The target is a DUF2500 domain-containing protein from Bacillota.

Target sequence: MRYLYLYSPRLTVDATIVAKRMDITHHHHANPGNAAHHSSSSTCYYVTFQVESGDRMELQVKGNEYGMLVEGDYGKLSFQGTRYLGFERQV

Starting nanobody, numbered sequentially along the chain: QVQLQESGGGLVQAGGSLRLSCAASAANLSSFLVGWYRQAPGKERAAAAAALGNTILYAADSVKGRFTISRDNAKNTVYLQMNSLKPEDTAVYYCAAIYFSGGLLEYWGQGTQVTVSS

Here is the predicted structure of the unmutated complex.
């Protein structure tokens, strides 16, 4: 399936952050020539935005963005298709 | 797996109206971003209008004021109301749906032809 964002405009909407979550996946890797297993983890960060109608959008964000996106913040959410582009908090 | 089926296309004279339908199976569209995309002969597919729930998030300049999106959640169907149609609106129209939870999912319908004669 082709990515929707290739045909989608960049959109900006007013939104409030209403939830955040991390999805942590653990990996086990066998290391050739070594009796010990190497393990690692990957983390996906998600933020839920609520628009004026009350509808909600959960978008994946980068880890360096996640800590600055705080529940209760109101501002301008920008996205393209399924891709989070940014959030500009209004003070 | 979610399947989308467009209907309501056809031949209409300039100035006329059509309502396209996008019916979904296997998932409830009430929490989806639903967009209508169109591809005219010799052109790339492009967004015409999109809505999240009952909120219109986008309408291309060429269709503003003429196209609106509505939905009937009981029928799991999203509509594109096209008014004041022009020959340049001739295209294959596709609905697409994005589910914004649990690892983003994108679905496309197969398209419905709209032909506007002068």
């Amino acid at each position: 399936m082709r990515y929707l964002y290739l045909y989608s405009p960049r959109l900006t909407v007013d939104a409030t952050i209403v939830a955040k979550r991390m999805d942590i996946t653990h990996h086990h890797h066998a290391n050739p020539g070594n009796a010990a297993h190497h393990s690692s983890s990957s983390t996906c960060y998600y933020v839920t935005f609520q628009v004026e109608s009350g509808d909600r959008m959960e978008l994946q964000v980068k880890g360096n963005e996640y800590g600055m996106l705080v529940e209760g913040d109101y501002g301008k959410l920008s996205f393209q298709g399924t891709r989070y582009l940014g959030f500009e908090r209004q003070v | 797996q979610v399947q989308l089926q467009e209907s309501g296309g056809g031949l209409v004279q300039a100035g006329g109206s059509l309502r396209l339908s996008c019916a979904a199976s296997a998932a409830n569209l009430s929490s989806f971003l639903v967009g209508w995309y169109r591809q005219a002969p010799g052109k790339e597919r492009a967004a015409a209008a999109a809505a999240l729930g009952n909120t219109i998030l986008y309408a291309a300049d060429s269709v503003k004021g003429r196209f609106t999106i509505s939905r009937d959640n009981a029928k799991n169907t999203v509509y594109l109301q096209m008014n004041s149609l022009k020959p340049e609106d001739t295209a294959v129209y596709y609905c697409a749906a994005i589910y914004f939870s649990g690892g983003l999912l994108e679905y496309w319908g197969q398209g419905t032809q709209v032909t506007v004669s002068s």

Every structure and outcome here was computed, with no binding measurement behind any of them.

## Tyr58 to Leu

The nanobody's Tyr58, in CDR2, rested against the target's Pro9 and Leu11. Changing it to Leu gave a predicted loss, and the mutant could not be placed reliably on the target. Leucine is hydrophobic too, but it probably covered this patch less well than a flat ring. The starting design remained the current lead.

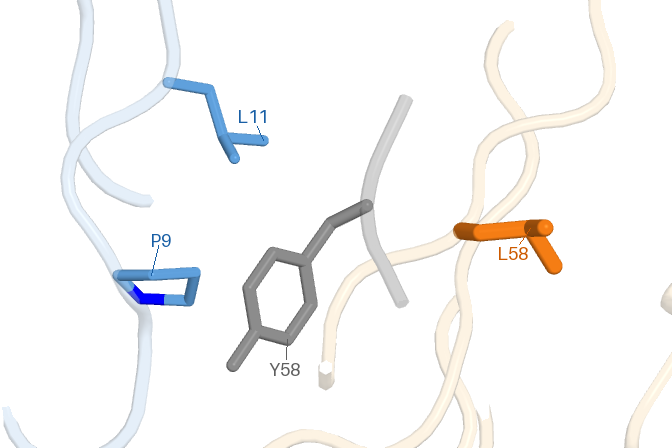
Tyr58 to Leu, overlaid on the earlier pose beside target Pro9 and Leu11, with the old side chain gray, the new one orange and target residues blue. Dashes in these pictures mark polar contacts in a single prediction; the text follows the consensus of the predictions, so the two can differ.

## Phe100 to Tyr

In CDR3, Phe100 lay against the target's Met57, Glu58 and Leu59 and made a backbone-to-backbone hydrogen bond with Glu58. With Tyr here, the modelled interaction got stronger, and the mutant became the current lead.

Tyr100 kept that bond and the contacts with Met57 and Leu59. It also reached the target's Gly81 and hydrogen-bonded to its backbone. The added hydroxyl likely tied down the far end of a ring that already fitted.

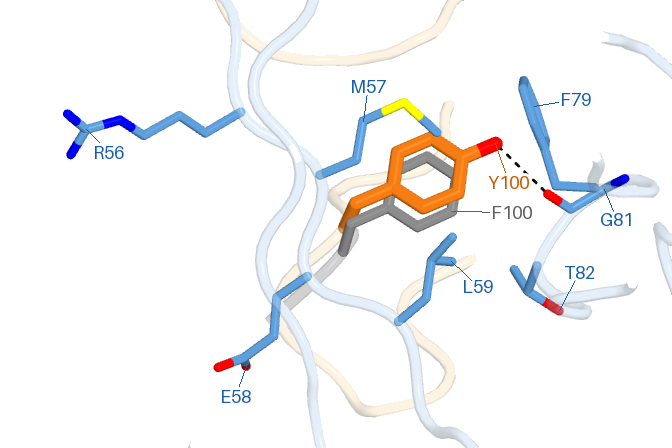
Phe100 to Tyr, with target Met57, Glu58, Leu59 and Gly81.

## Tyr100 to Leu

The next mutant put Leu in place of Tyr100, which spanned the target's Met57, Leu59 and Gly81 and bonded to the Glu58 and Gly81 backbones. It came out behind in the prediction, with no dependable pose. Leucine lacks both ring and hydroxyl, so it presumably could not bridge the same distance.

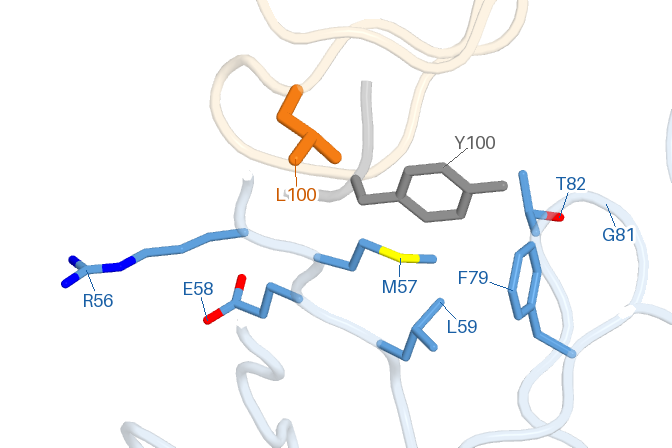
Tyr100 to Leu, overlaid on the earlier pose near target Met57, Glu58, Leu59 and Gly81.

## Leu57 to Ile, Tyr100 to Lys, Ser101 to Lys

Here Leu57 became Ile, while Tyr100 and Ser101 both became Lys. Besides Tyr100's ring contacts and hydrogen bonds, this involved only light touches: CDR2's Leu57 on the target's Leu11, Val13 and Phe79, and Ser101 on its Arg21 and Glu58.

The result was a predicted loss and an uncertain binding pose. Removing the ring at 100 is a plausible cause, given the Leu mutant, though the other mutations may have contributed.

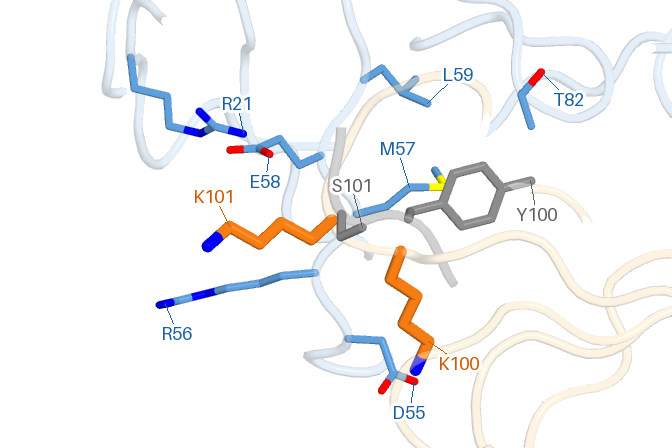
Tyr100 to Lys and Ser101 to Lys, near target Arg21, Met57, Glu58 and Leu59.

## Leu104 to Ala

CDR3's Leu104, which leaned on the target's Thr82, was shortened to Ala. This mutant came out far ahead in the prediction and took over as the current lead.

Ala104 still met Thr82, while the nanobody's Glu106 lost a contact with the target's Tyr3. The contacts alone do not explain so large a gain. Perhaps a methyl group was enough for Thr82, and the smaller residue let the loop settle more comfortably.

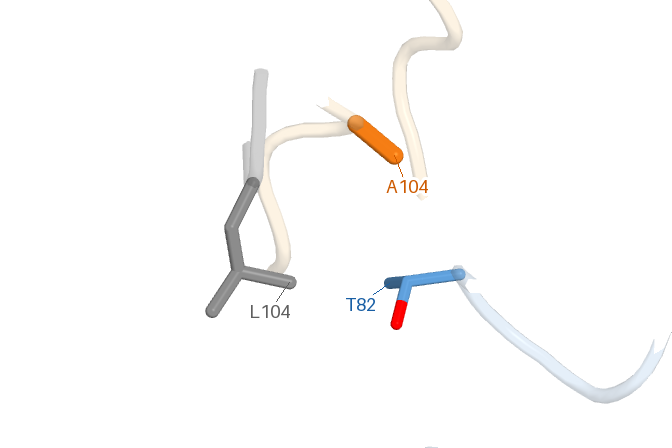
Leu104 to Ala, beside target Thr82.

## Gly102 to Ser

Gly102 in CDR3 hydrogen-bonded through its backbone to the target's Glu58. When it became Ser, the modelled interaction got weaker, so the current lead stayed.

Ser102 retained that bond and even added one to the target's Arg21, leaving the loss unexplained by the contacts. An extra hydrogen bond need not pay off, since polar groups must give up bonds with water to form it.

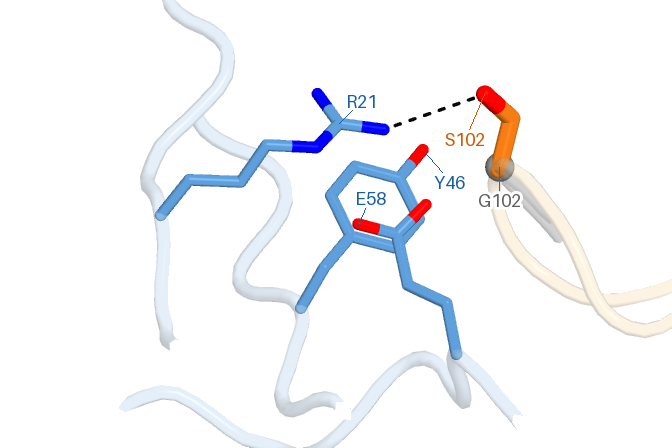
Gly102 to Ser, with target Arg21, Tyr46 and Glu58.

## Leu33 to Ile, Gly102 to Lys, Ala104 to Gly

This mutant combined Leu33 to Ile in CDR1 with Gly102 to Lys and Ala104 to Gly in CDR3. The old residues touched the target's Phe79, Glu58 and Thr82, respectively.

It fell far behind in the prediction and had no trustworthy pose. Lysine may have been repelled by the target's Arg21, and glycine removed the methyl that met Thr82, but the mutations' effects could not be separated.

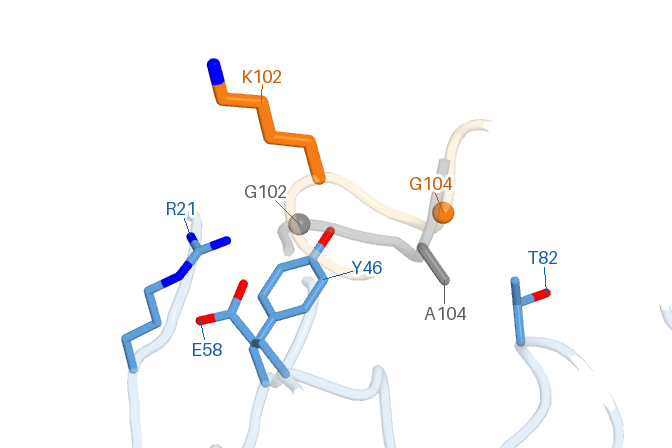
Gly102 to Lys and Ala104 to Gly, near target Arg21, Glu58 and Thr82.

## Ser31 to Gly

Ser31 in CDR1 had no consistent contact with the target. Replacing it with Gly left the prediction essentially level, and the mutation was not kept. Gly31 only brushed the target's Asp55, suggesting that little depended on this side chain.

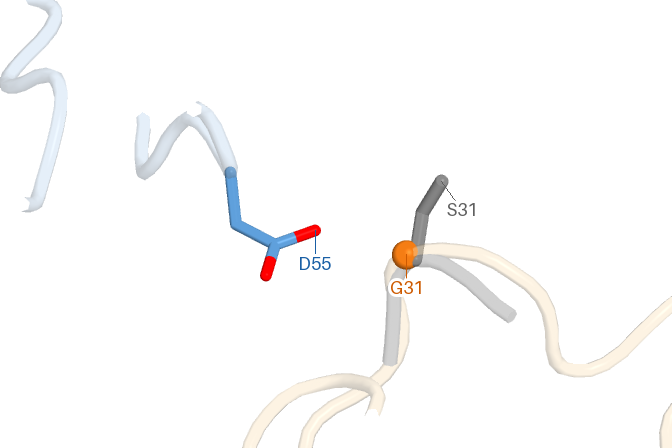
Ser31 to Gly, near target Asp55.

## Tyr58 to Glu

Back in CDR2, Glu replaced the Tyr58 ring that covered the target's Pro9 and Leu11. A large predicted loss followed, and the pose became uncertain. A carboxylate is costly to bury against nonpolar side chains, which may be why it fared worse than Leu had.

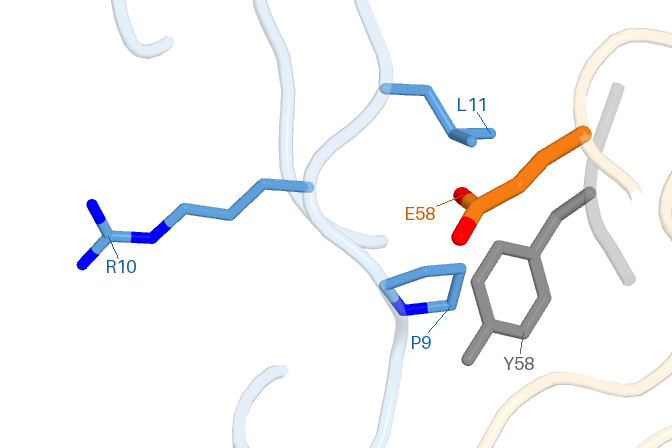
Tyr58 to Glu, with target Pro9, Arg10 and Leu11.

## Leu52 to Val, Tyr58 to Phe, Ser101 to Gly

The mutations here were Leu52 to Val, Tyr58 to Phe and Ser101 to Gly. CDR2's Leu52 sat against the target's Asp55 and Met57, Tyr58 covered Pro9 and Leu11, and Ser101 grazed Glu58.

The modelled interaction got much weaker, and no convincing pose emerged. Phe preserved the ring, so suspicion falls more on the shorter Val or the more flexible Gly, although neither was tested alone.

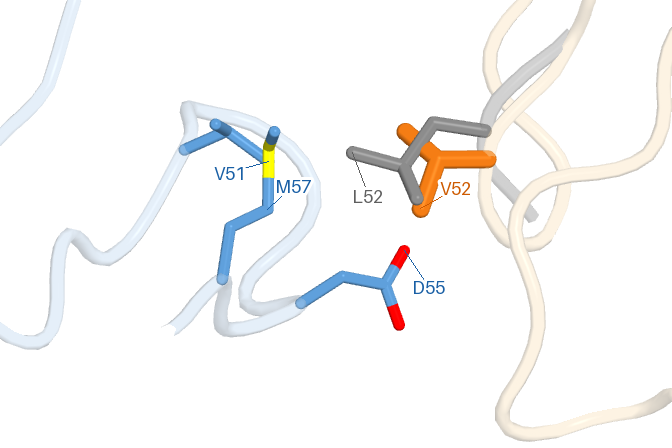
Leu52 to Val, with target Val51, Asp55 and Met57.

## Gly53 to Pro, Leu57 to Tyr, Tyr58 to Glu

Within CDR2, Gly53 became Pro, Leu57 became Tyr and Tyr58 became Glu. On the target, Gly53 had skimmed Asp55, Leu57 had rested on Val13, and Tyr58 had lain over Pro9 and Leu11.

The mutant finished far behind in the prediction, without a reliable placement. Glu58 in the nanobody had already caused a large predicted loss alone, so this said little about the other mutations.

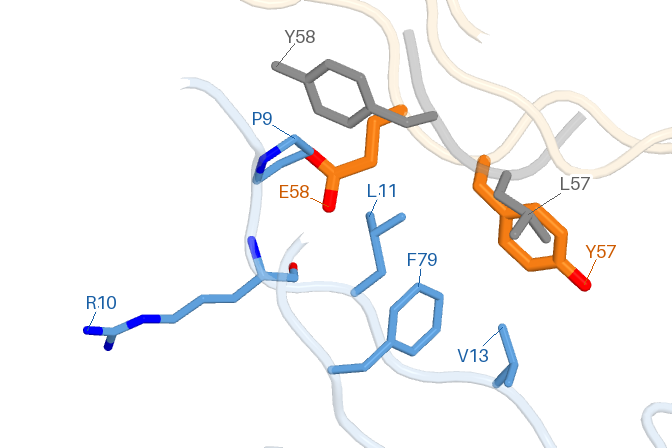
Leu57 to Tyr and Tyr58 to Glu, overlaid on the earlier pose near target Pro9, Leu11, Val13 and Phe79.

## Leu52 to Arg

Leu52, nestled against the target's Asp55 and Met57, was swapped for Arg. The predicted loss was large.

Arg52 touched the same residues but formed no salt bridge with Asp55. It probably brought a long, charged side chain into a spot suited to a compact hydrophobic one, with nothing to offset the cost.

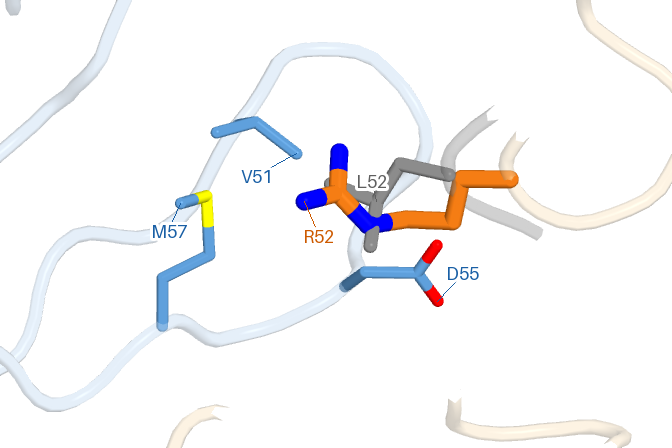
Leu52 to Arg, with target Val51, Asp55 and Met57.

## Leu29 to Ile

Leu29 in CDR1 made no lasting contact with the target. Changing it to Ile barely moved the prediction, and the current lead was retained. Ile29 also stayed clear of the target, as might be expected for a conservative swap outside the interface.

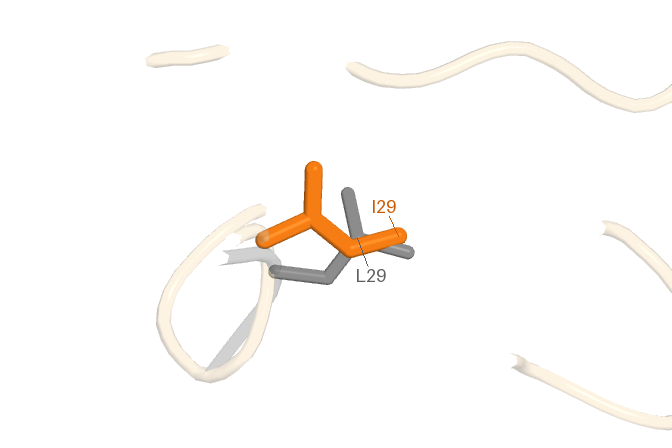
Leu29 to Ile, with no target residue close enough to draw.

## Leu52 to Trp

Trp was next to replace Leu52 against the target's Asp55 and Met57. Here the modelled interaction became far weaker.

Trp52 kept both contacts, but the nanobody's framework Tyr37 lost touch with the target's Leu4. The bulky ring may have nudged the whole binder out of position. Together with Arg, this suggested limited room at 52.

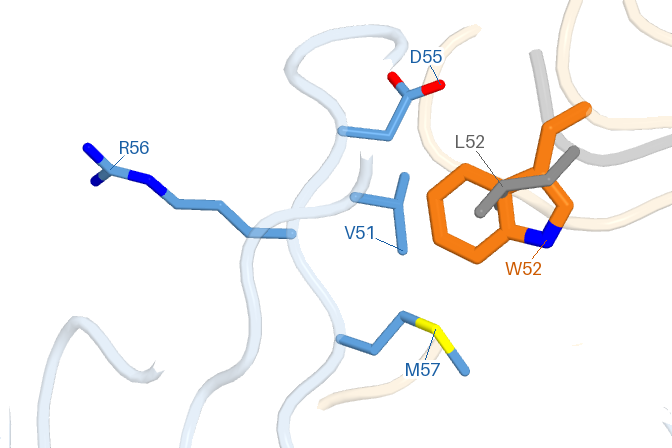
Leu52 to Trp, with target Val51, Asp55, Arg56 and Met57.

## Val34 to Met, Tyr99 to Asp, Leu105 to Lys

This mutant changed Val34 to Met in CDR1, along with Tyr99 to Asp and Leu105 to Lys in CDR3. None of the old residues touched the target consistently. The combination brought a predicted gain and became the current lead.

The new residues made no regular target contact either. Elsewhere, the nanobody's Ser31 gained a hydrogen bond to the target's Arg56 backbone, and its Gly103 backbone bonded to Glu58. The mutations may have adjusted the loops' shapes, but no single one can be credited.

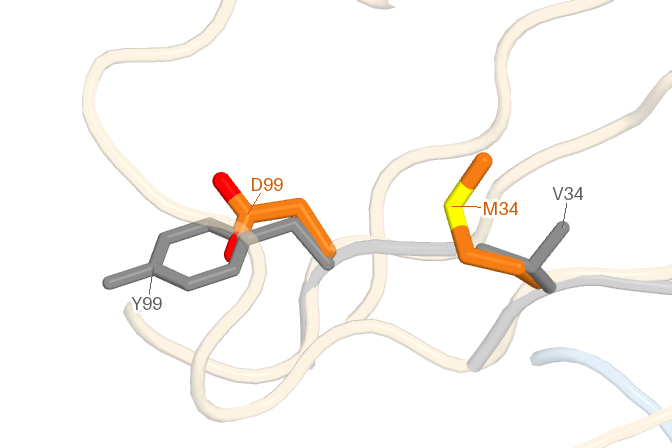
Val34 to Met and Tyr99 to Asp, with no target residue near enough to show.

## Leu29 to Ile on the new background

Leu29, still away from the target, was again changed to Ile. This time the mutant came out ahead in the prediction and was carried forward as the current lead.

Ile29 remained outside the interface, and the bond from the nanobody's Ser31 to the target's Arg56 disappeared, so the contacts do not account for the gain. The effect may have depended on the newly changed residues, such as Met34 in the same loop.

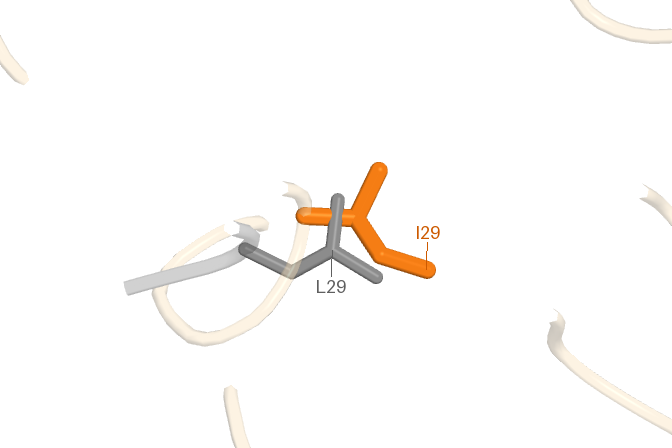
Leu29 to Ile, with no target residue within drawing range.

## Gly102 to Glu

By now Gly102 only grazed the target's Arg21 and Glu58. Putting Glu there made no appreciable difference to the prediction, and Gly stayed.

Glu102 touched the same residues just as lightly, with no salt bridge to Arg21, while the nanobody's Trp108 lost contact with the target's Met1. The position evidently could hold a side chain, though this one offered no predicted advantage.

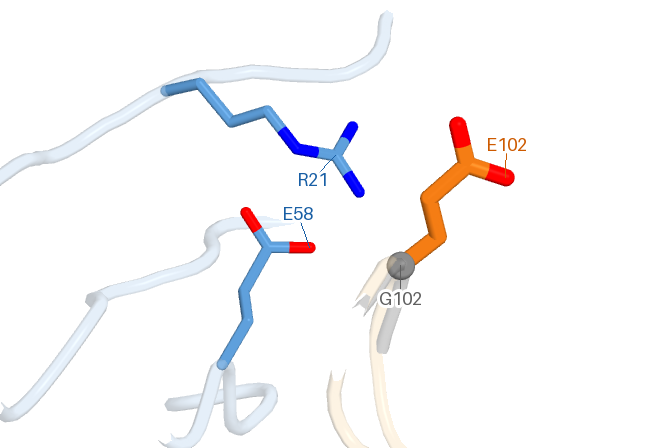
Gly102 to Glu, between target Arg21 and Glu58.

## Tyr58 to Phe

Changing Tyr58 to Phe removed just the hydroxyl from the ring lying on the target's Pro9 and Leu11. The mutant drew roughly even with the current lead in the prediction and was not adopted.

Phe58 preserved both contacts. Set beside the Leu and Glu mutants, this pointed to the ring as the important feature, with the hydroxyl dispensable.

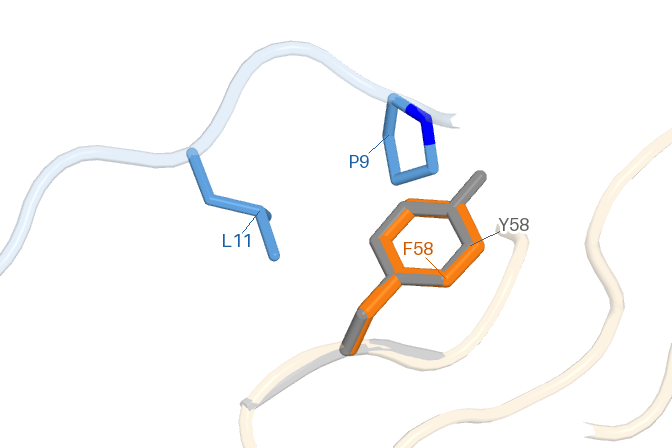
Tyr58 to Phe, against target Pro9 and Leu11.

## The resulting design and what the target favors

The best design carried Leu29 to Ile, Val34 to Met, Tyr99 to Asp, Phe100 to Tyr, Leu104 to Ala and Leu105 to Lys. It came out far ahead of the start in the prediction, with a confidently modelled interface.

Final sequence: QVQLQESGGGLVQAGGSLRLSCAASAANISSFLMGWYRQAPGKERAAAAAALGNTILYAADSVKGRFTISRDNAKNTVYLQMNSLKPEDTAVYYCAAIDYSGGAKEYWGQGTQVTVSS

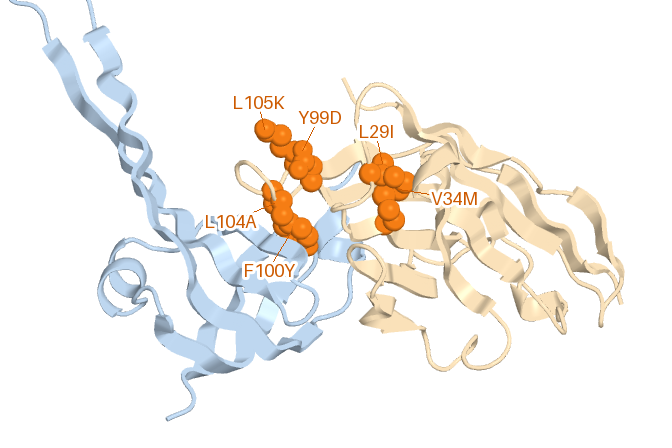
The final complex, with the target pale blue, the nanobody pale orange and side chains that differ from the start as orange spheres.

Part of the modelled interface rested on positions that were never varied. The nanobody's Tyr37, Arg45, Ile98, Glu106 and Trp108 gathered around the target's helical Leu4 and Tyr7, while its Ala47 paired backbones with Tyr7 and its Glu44 formed a salt bridge with Arg2.

In CDR3, the predictions favor Tyr at 100, with its ring on the target's Met57 and Leu59, its backbone paired with Glu58 and its hydroxyl reaching toward Gly81. They prefer Ala to Leu at 104, against Thr82, and give no reason to replace Gly102. In CDR2, they favor an aromatic ring at 58, either Tyr or Phe, over the target's Pro9 and Leu11, and a medium-sized hydrophobic Leu at 52 against Val51, Asp55 and Met57.

They argue against giving up either ring, putting an acid at 58, or adding bulk or positive charge at 52. Beyond those positions, they favor keeping Ile29, Met34, Asp99 and Lys105 as a set, even though none touched the target consistently.